# Mutating a minibinder against a Rickettsiales 8-oxo-dGTP diphosphatase

The target was 8-oxo-dGTP diphosphatase from unclassified Rickettsiales.

Target sequence: MNVAAAILIYNDKILGFKRKPSKNKYTSCKYEFPGGKVKKNEKIQDTLRREIKEELDLDLGKTTLFFQNDYTYPEFSVSLHFYISRLNKLNFSLKEHIEFKTLEVKDLRTVDWLLADYPVIKYIEGNTSLLKELI

Starting binder sequence: NEEALAKEVLAKFKRAQELISQIRAELAKLKGPNPAEAKAKLKALLREFLDLVDELYQQIQDMNPENAKKFRSEADKFFDKLQEFAKIVRAN

Co-folded model of the target and the binder:
């Protein structure tokens, strides 16, 4: 299973989006990078743009692949593809999330992320210069 | 308070080490006479390990920044071990 996710950057800060309350304790009220599952016969970047439009009512500008990793649940595996996209304005709508935060890299661990996102959090923490180069 | 939170996290680190030992022992049994029983136990142990790592991150995020540094590196090690074991169990 392939997932596309957006690391949205505004004023050199990273956006995290808080999921709605749910019965699933592993996802309920956790912060995430917004995105979704790649549909059959859909290109990964088309998935990214479709999911972000659906979740945030936002048309992404340039996207750049930043990080890819596999995450293994007990029952299945996910290939996660994280794309960076810079925002000039915070003019989106929270259609699926209950809040968002703009976080400096040093503050990423001040919120509770989906477990599957900790590898990219760790990568960001170790590669701050690369992140700044990619806009 | 901060001291109580740190004690809870340290106790969870201890339990995580015990889980690693238990999972390694059960992995060896996959080549034994009852591999289905070993796999069932591994799934239960992995669920407990997953819950423990999830709780560790929740508790560490509530710590002051100085204390959080000391515990974050260790939690990341347990996360990596959880992923390693989950991959092995899925392959069998």
């Amino acid at each position: 299973m392939n997932v596309a996710a957006a690391i949205l950057i505004y004023n050199d800060k990273i956006l995290g989006f808080k999921r709605k309350p749910s019965k699933n304790k592993y996802t309920s009220c956790k912060y995430e990078f917004p995105g979704g599952k790649v549909k059959k016969n859909e290109k990964i970047q088309d998935t990214l743009r479709r999911e972000i439009k659906e979740e945030l009512d936002l048309d992404l500008g340039k996207t750049t692949l930043f990080f890819q990793n596999d995450y293994t649940y007990p029952e299945f595996s996910v290939s996660l593809h994280f794309y960076i996209s810079r925002l000039n304005k915070l003019n989106f709508s929270l259609k699926e999330h209950i809040e968002f935060k703009t976080l400096e890299v040093k503050d990423l661990r001040t919120v509770d992320w989906l477990l599957a996102d900790y590898p990219v959090i760790k990568y960001i923490e170790g590669n701050t210069s690369l992140l700044k180069e990619l806009i | 308070n901060e001291e109580a939170l740190a004690k809870e996290v340290l106790a969870k680190f201890k339990r995580a080490q015990e889980l690693i030992s238990q999972i390694r022992a059960e992995l060896a049994k996959l080549k034994g006479p009852n591999p289905a029983e070993a796999k069932a136990k591994l799934k239960a142990l992995l669920r407990e390990f997953l819950d423990l790592v999830d709780e560790l991150y929740q508790q560490i995020q509530d710590m002051n920044p100085e204390n959080a540094k000391k515990f974050r590196s260790e939690a990341d090690k347990f996360f990596d071990k959880l992923q390693e074991f989950a991959k092995i169990v899925r392959a069998n």

All structures and effects on binding were computed predictions, not measurements.

## Step 1: R90L

R90L, in binder helix 3, was computed to be unfavorable. Arginine had rested against target T72 and F76 and hydrogen-bonded to S77 and the E75 backbone. Leucine touched the same residues without those bonds, suggesting that this patch rewarded polar contacts as well as packing.

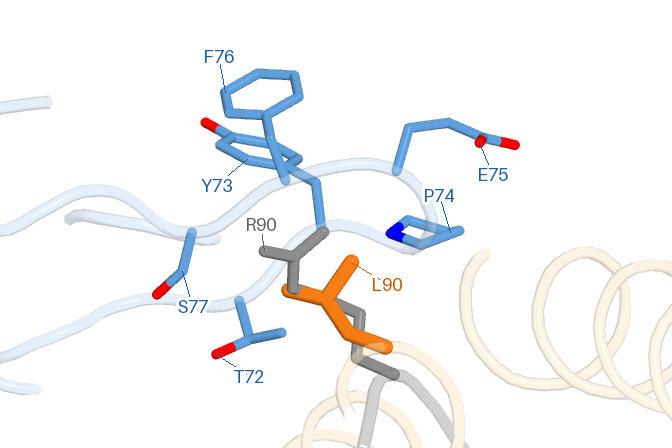
R90L beside target T72, E75, F76 and S77, with the old side chain gray, the new one orange and target residues blue. The close-ups each come from a single predicted structure, whose polar contacts are dashed; a bond that most other predictions lack is treated as absent in the text.

## Step 2: Y57E/F79L

The predicted effect of Y57E/F79L was strongly negative. Y57, in binder helix 2, had covered target L115 and Y118, while binder F79 met target Y71, L115 and P119. The variant could not be placed reliably. Removing both rings and adding a charge probably suited this hydrophobic surface poorly.

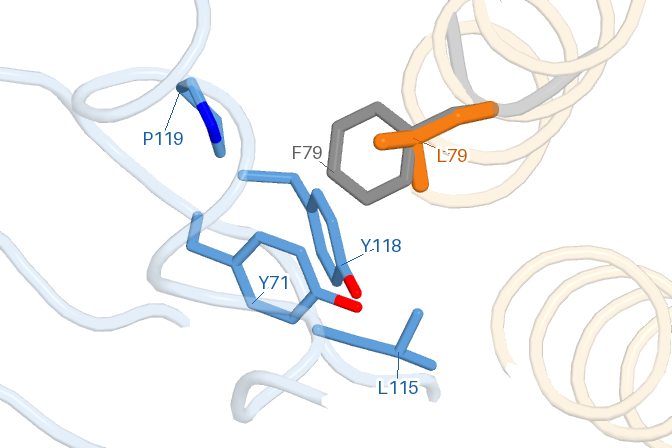
F79L near target Y71, L115, Y118 and P119.

## Step 3: D76N/Q83L

D76N/Q83L had a negative predicted effect. Binder D76 had formed a salt bridge with target R109, and Q83 had touched target Y71 and hydrogen-bonded to the T72 backbone. Perhaps for lack of these anchors, the binder shifted: N76 bonded to target Q68 and D70, and L83 met target Y123.

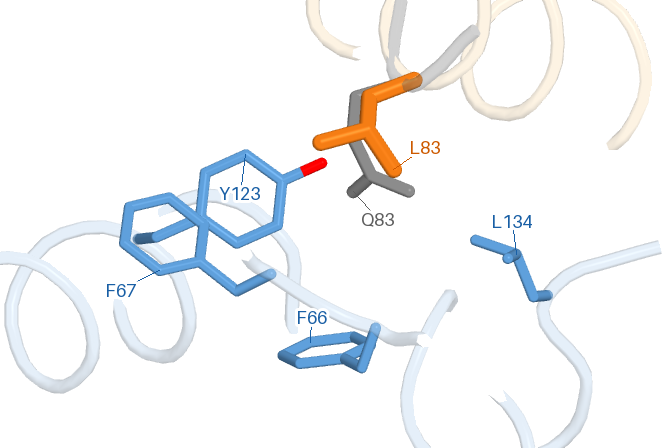
Q83L with target F66, F67, Y123 and L134.

## Step 4: K87T/R90L

K87T/R90L was computed to be highly unfavorable. Both original side chains had leaned on target T72, and no dependable binding mode remained. Because R90L alone had cost less, shortening K87 to a β-branched threonine apparently added to the damage.

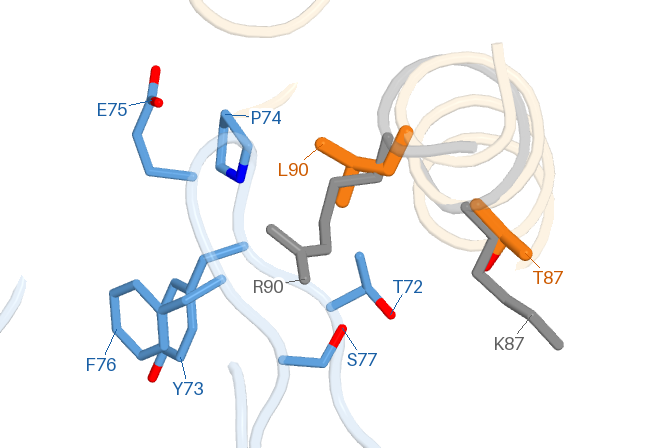
K87T/R90L along target T72 through S77.

## Step 5: L50V/Q83H

For L50V/Q83H, the predicted effect was sharply negative. Binder L50 had lain against target Y26 and L115. Valine may have been too short to reach them, or histidine unable to reproduce the glutamine's bond to the target T72 backbone, but the modelled complex was too uncertain to tell.

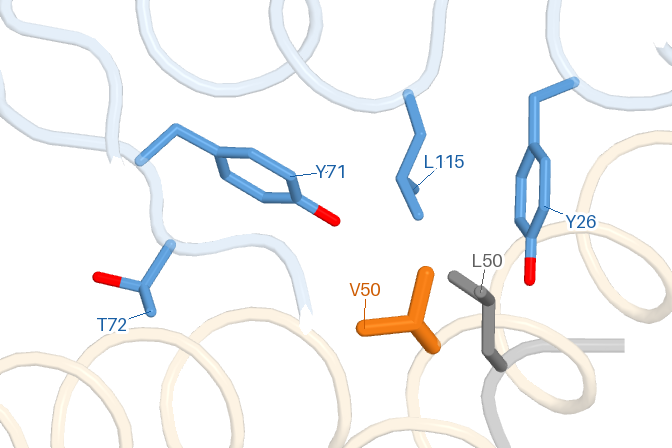
L50V near target Y26, Y71, T72 and L115.

## Step 6: L50E

L50E was computed to be favorable and entered the parent sequence. Glutamate kept the contact with target L115 and exchanged packing against Y26 for a hydrogen bond to Y71. That bond plausibly explained the gain, since tyrosine offers a hydroxyl as well as a ring. Elsewhere, binder D80 lost its salt bridge to target K122.

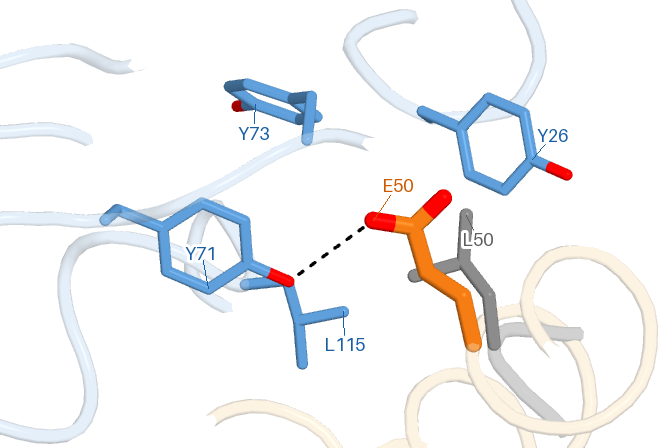
L50E among target Y26, Y71, Y73 and L115.

## Step 7: A86L/K87N

A large negative effect was predicted for A86L/K87N. Both helix 3 residues had sat against target T72, and the variant found no convincing placement. Leucine may have crowded a space sized for alanine, although the shorter, neutral asparagine could also have been responsible.

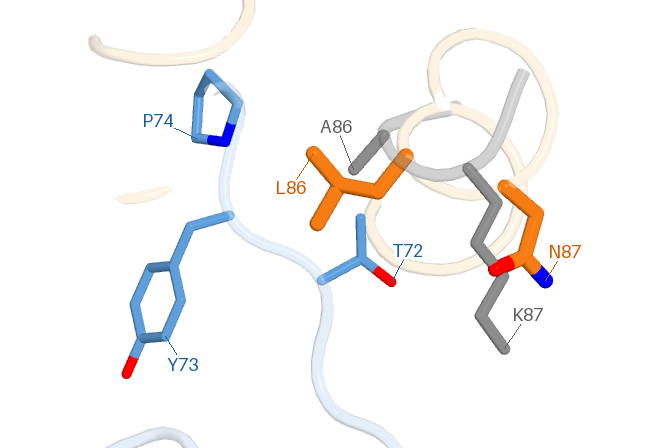
A86L/K87N beside target T72, Y73 and P74.

## Step 8: K43E

K43E, in helix 2, was computed to be very unfavorable. Lysine had only grazed target P74; glutamate made no lasting contact, and the binder sat differently. So faint a contact hardly explained the loss, though repulsion from target E75 might have contributed.

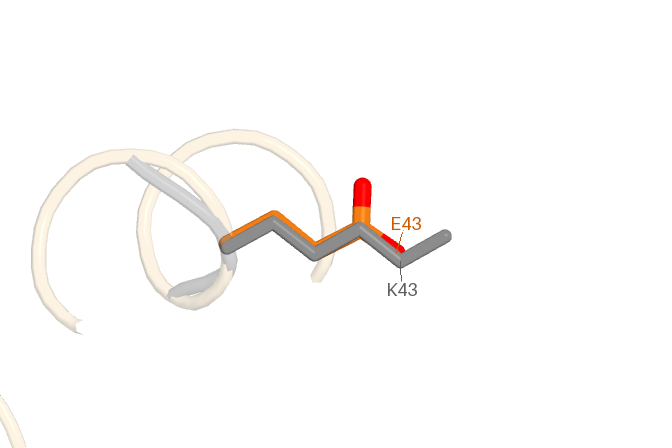
K43E, with no target residue close enough to be drawn.

## Step 9: R47F

The predicted effect of R47F was strongly negative. This helix 2 arginine had formed a salt bridge with target E75, which phenylalanine could not replace, and the binder's position became uncertain. Together with K43E, this suggested a preference for positive charge near that acidic target loop.

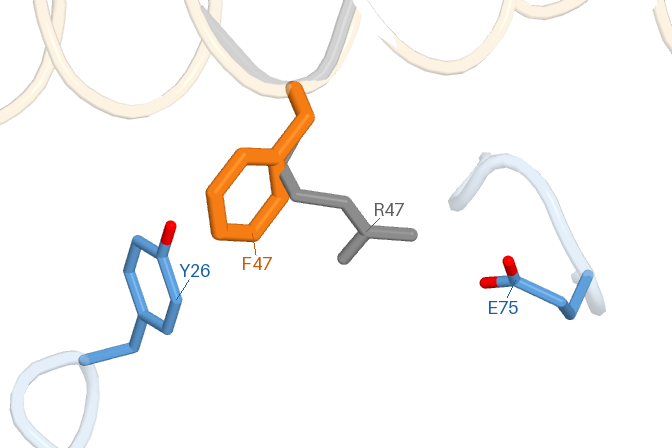
R47F near target Y26 and E75.

## Step 10: V53F/L82Y

V53F/L82Y was computed to be highly unfavorable. Binder V53 and L82 had merely brushed target L115 and Y71, respectively. No reliable complex emerged, possibly because the bulky rings disturbed packing between the binder's helices or against the target.

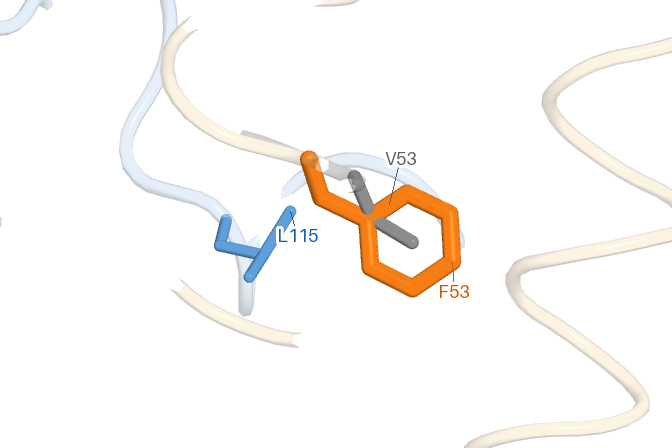
V53F beside target L115.

## Step 11: Q58M/R90W

Q58M/R90W had a large negative predicted effect. Binder Q58 had touched target D112, while R90 lay against target T72, E75 and F76, bonding to the E75 backbone. The variant had no trustworthy placement, perhaps because both replacements were too hydrophobic for these partly polar sites.

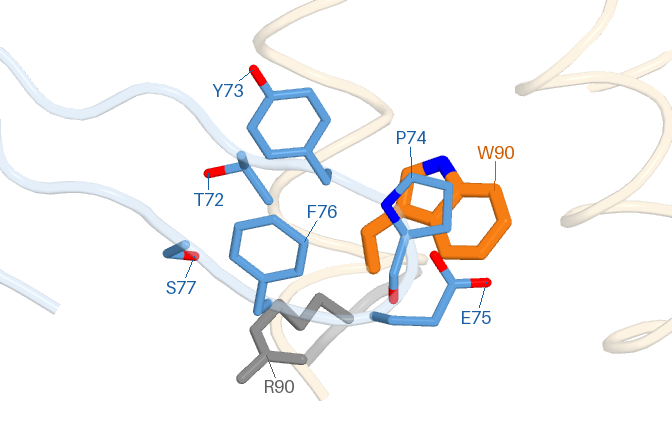
R90W along target T72 through S77.

## Step 12: Q58E/Q61R

Q58E/Q61R was computed to be very unfavorable. Both helix 2 glutamines had contacted target D112, with Q61 bonding to its backbone. In the rearranged complex, E58 paired with target K25 and bonded to Y26, while R61 had no consistent partner. Repulsion between E58 and target D112 may have driven the move.

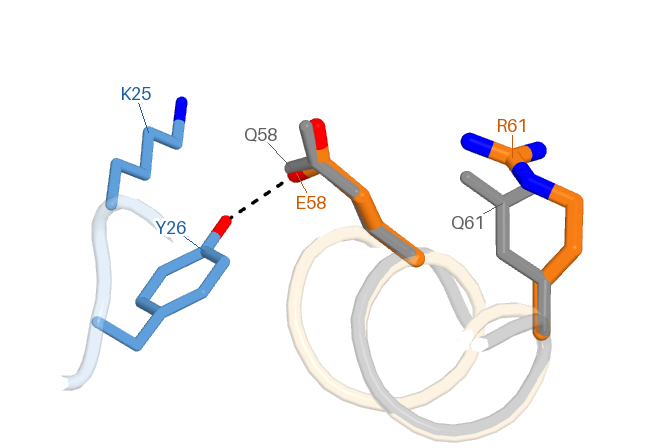
Q58E/Q61R with target K25 and Y26.

## Step 13: D54M/Q61R

The predicted effect of D54M/Q61R was strongly positive, and both mutations joined the parent sequence. Binder D54 had formed a salt bridge with target K30 but also sat near the like-charged D112. Methionine instead lay against target K25, Y26 and L115, plausibly replacing repulsion with nonpolar packing. R61 gave up the glutamine's backbone bond and rested on target T110 and V111. Neither mutation was tested alone.

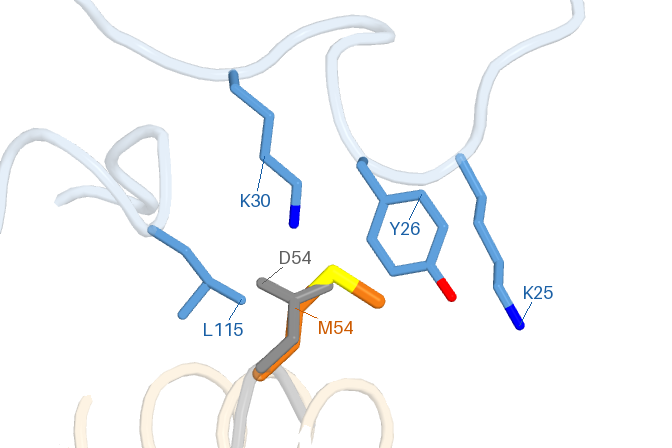
D54M among target K25, Y26, K30 and L115.

## Step 14: Q58R/R72F

Q58R/R72F was computed to be favorable and was carried forward. R58 still touched target D112, though without the glutamine's hydrogen bond. In helix 3, F72 kept the packing against target R109 while removing a nearby like charge, a possible source of the pair's gain. Meanwhile, binder K43 settled against target P74, and M54 lost contact with target L115.

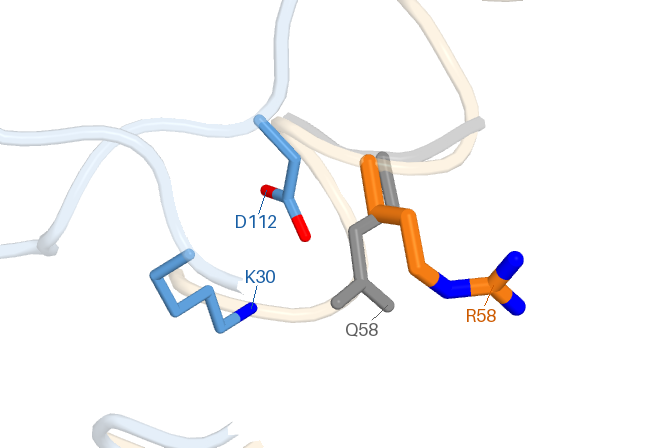
Q58R near target K30 and D112.

## Step 15: E50M/D76I

A strongly negative effect was predicted for E50M/D76I. The nonpolar replacements removed the carboxylates that had hydrogen-bonded to target Y71 and paired with R109, and the binder could no longer be positioned with confidence. Either loss could have mattered.

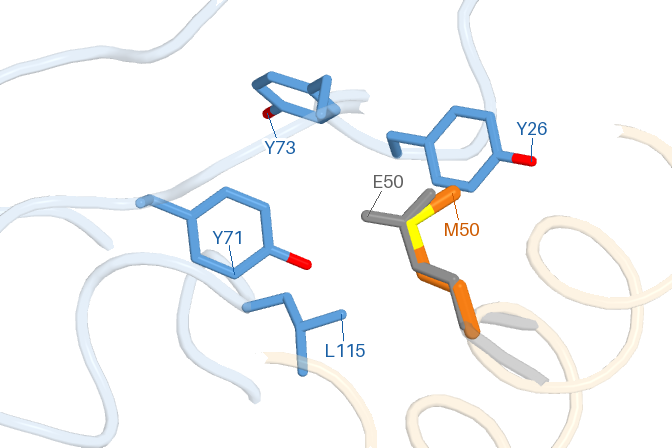
E50M among target Y26, Y71, Y73 and L115.

## Step 16: D51W/F72D

D51W/F72D was computed to be unfavorable. W51, in helix 2, stayed against target K25 and Y26 but lacked the aspartate's salt bridge to the former and hydrogen bond to the latter. New salt bridges, from binder D72 to target R109 and binder R47 to target E75, apparently did not compensate.

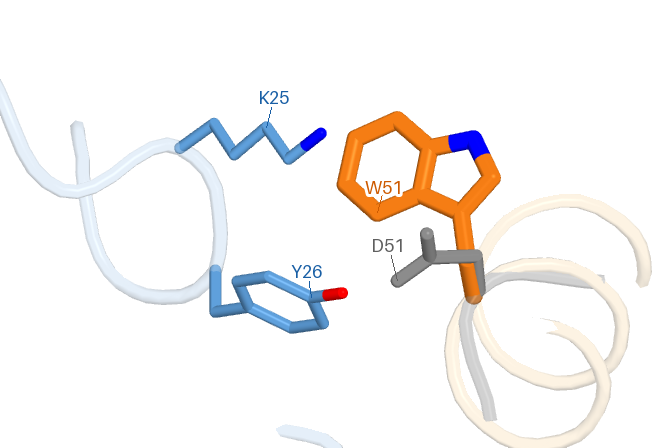
D51W beside target K25 and Y26.

## Step 17: Q83R/R90Y

For Q83R/R90Y, the predicted effect was negative. R83 hydrogen-bonded to target N69 and touched Y71 and P119, while Y90 lay along target T72, Y73 and P74. The original bonds to the target backbone at T72 and E75 disappeared, as did binder K43's salt bridge to E75, probably outweighing the new contacts.

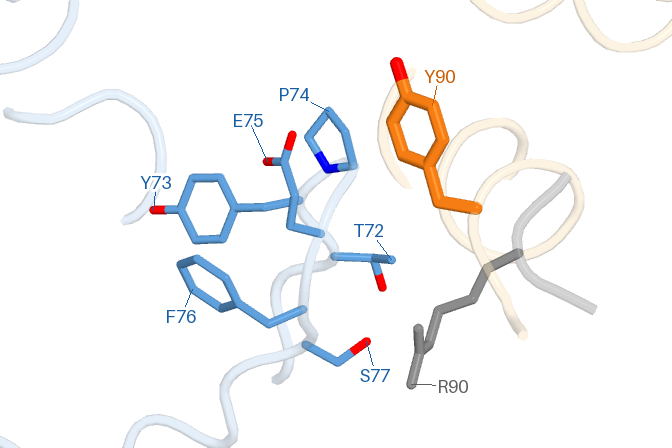
R90Y along target T72 through S77.

## Step 18: E50W/F72Y

E50W/F72Y was computed to be unfavorable. W50 retained a hydrogen bond to target Y71 and spread over Y26, Y73, P74 and L115, while Y72 added a bond to the target R109 backbone. These contacts did not explain the decline. Binder K43, however, lost its hold on target P74 and E75, perhaps displaced by the indole, and M54 left target K30.

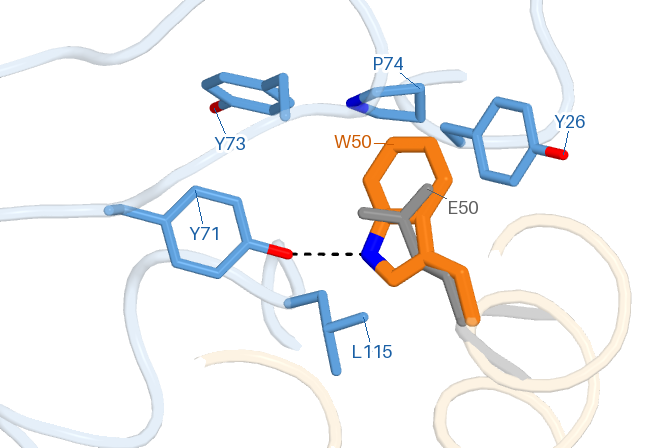
E50W among target Y26, Y71, Y73, P74 and L115.

## Step 19: R58T

The predicted effect of R58T was about neutral, so the parent sequence kept arginine. Threonine still touched target D112 and added a hydrogen bond to it, suggesting that a positive charge was dispensable here.

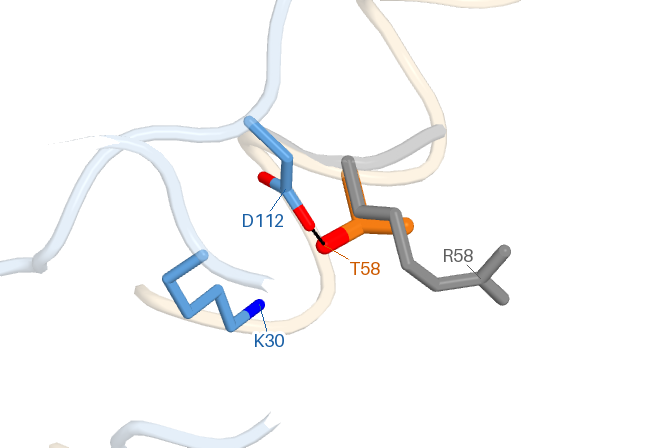
R58T near target K30 and D112.

## L50E/D54M/Q58R/Q61R/R72F

The best design combined the mutations from steps 6, 13 and 14. It was computed to be far more favorable than the start, with a confidently predicted interface.

Final binder sequence: NEEALAKEVLAKFKRAQELISQIRAELAKLKGPNPAEAKAKLKALLREFEDLVMELYRQIRDMNPENAKKFFSEADKFFDKLQEFAKIVRAN

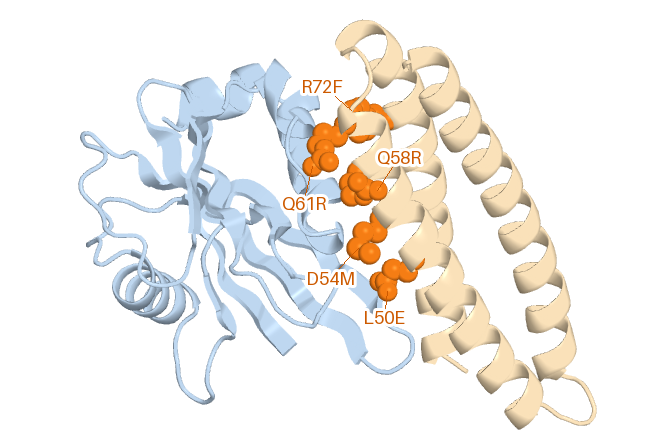
The final complex, with the target pale blue, the binder pale orange and side chains that differ from the start as orange spheres.

The predictions favored a hydrophobic center on binder helices 2 and 3, with aromatic Y57 and F79 over the target surface around L115. Around it they favored polar anchors: binder E50 bonding to target Y71, acidic D51 and D76 facing target K25 and R109, basic K43 and R47 near target E75, and Q83 and R90 bonding to the target backbone. Where like charges had met, they favored nonpolar binder residues, M54 and F72, alongside a long R61 against target T110 through D112. Binder position 58 accepted arginine or threonine. Many of these preferences rested on paired mutations and so remained tentative.

The predictions disfavored acids at binder positions 43, 57 and 58, extra bulk at 53, 82 and 86, and trading the polar anchors for hydrophobic packing.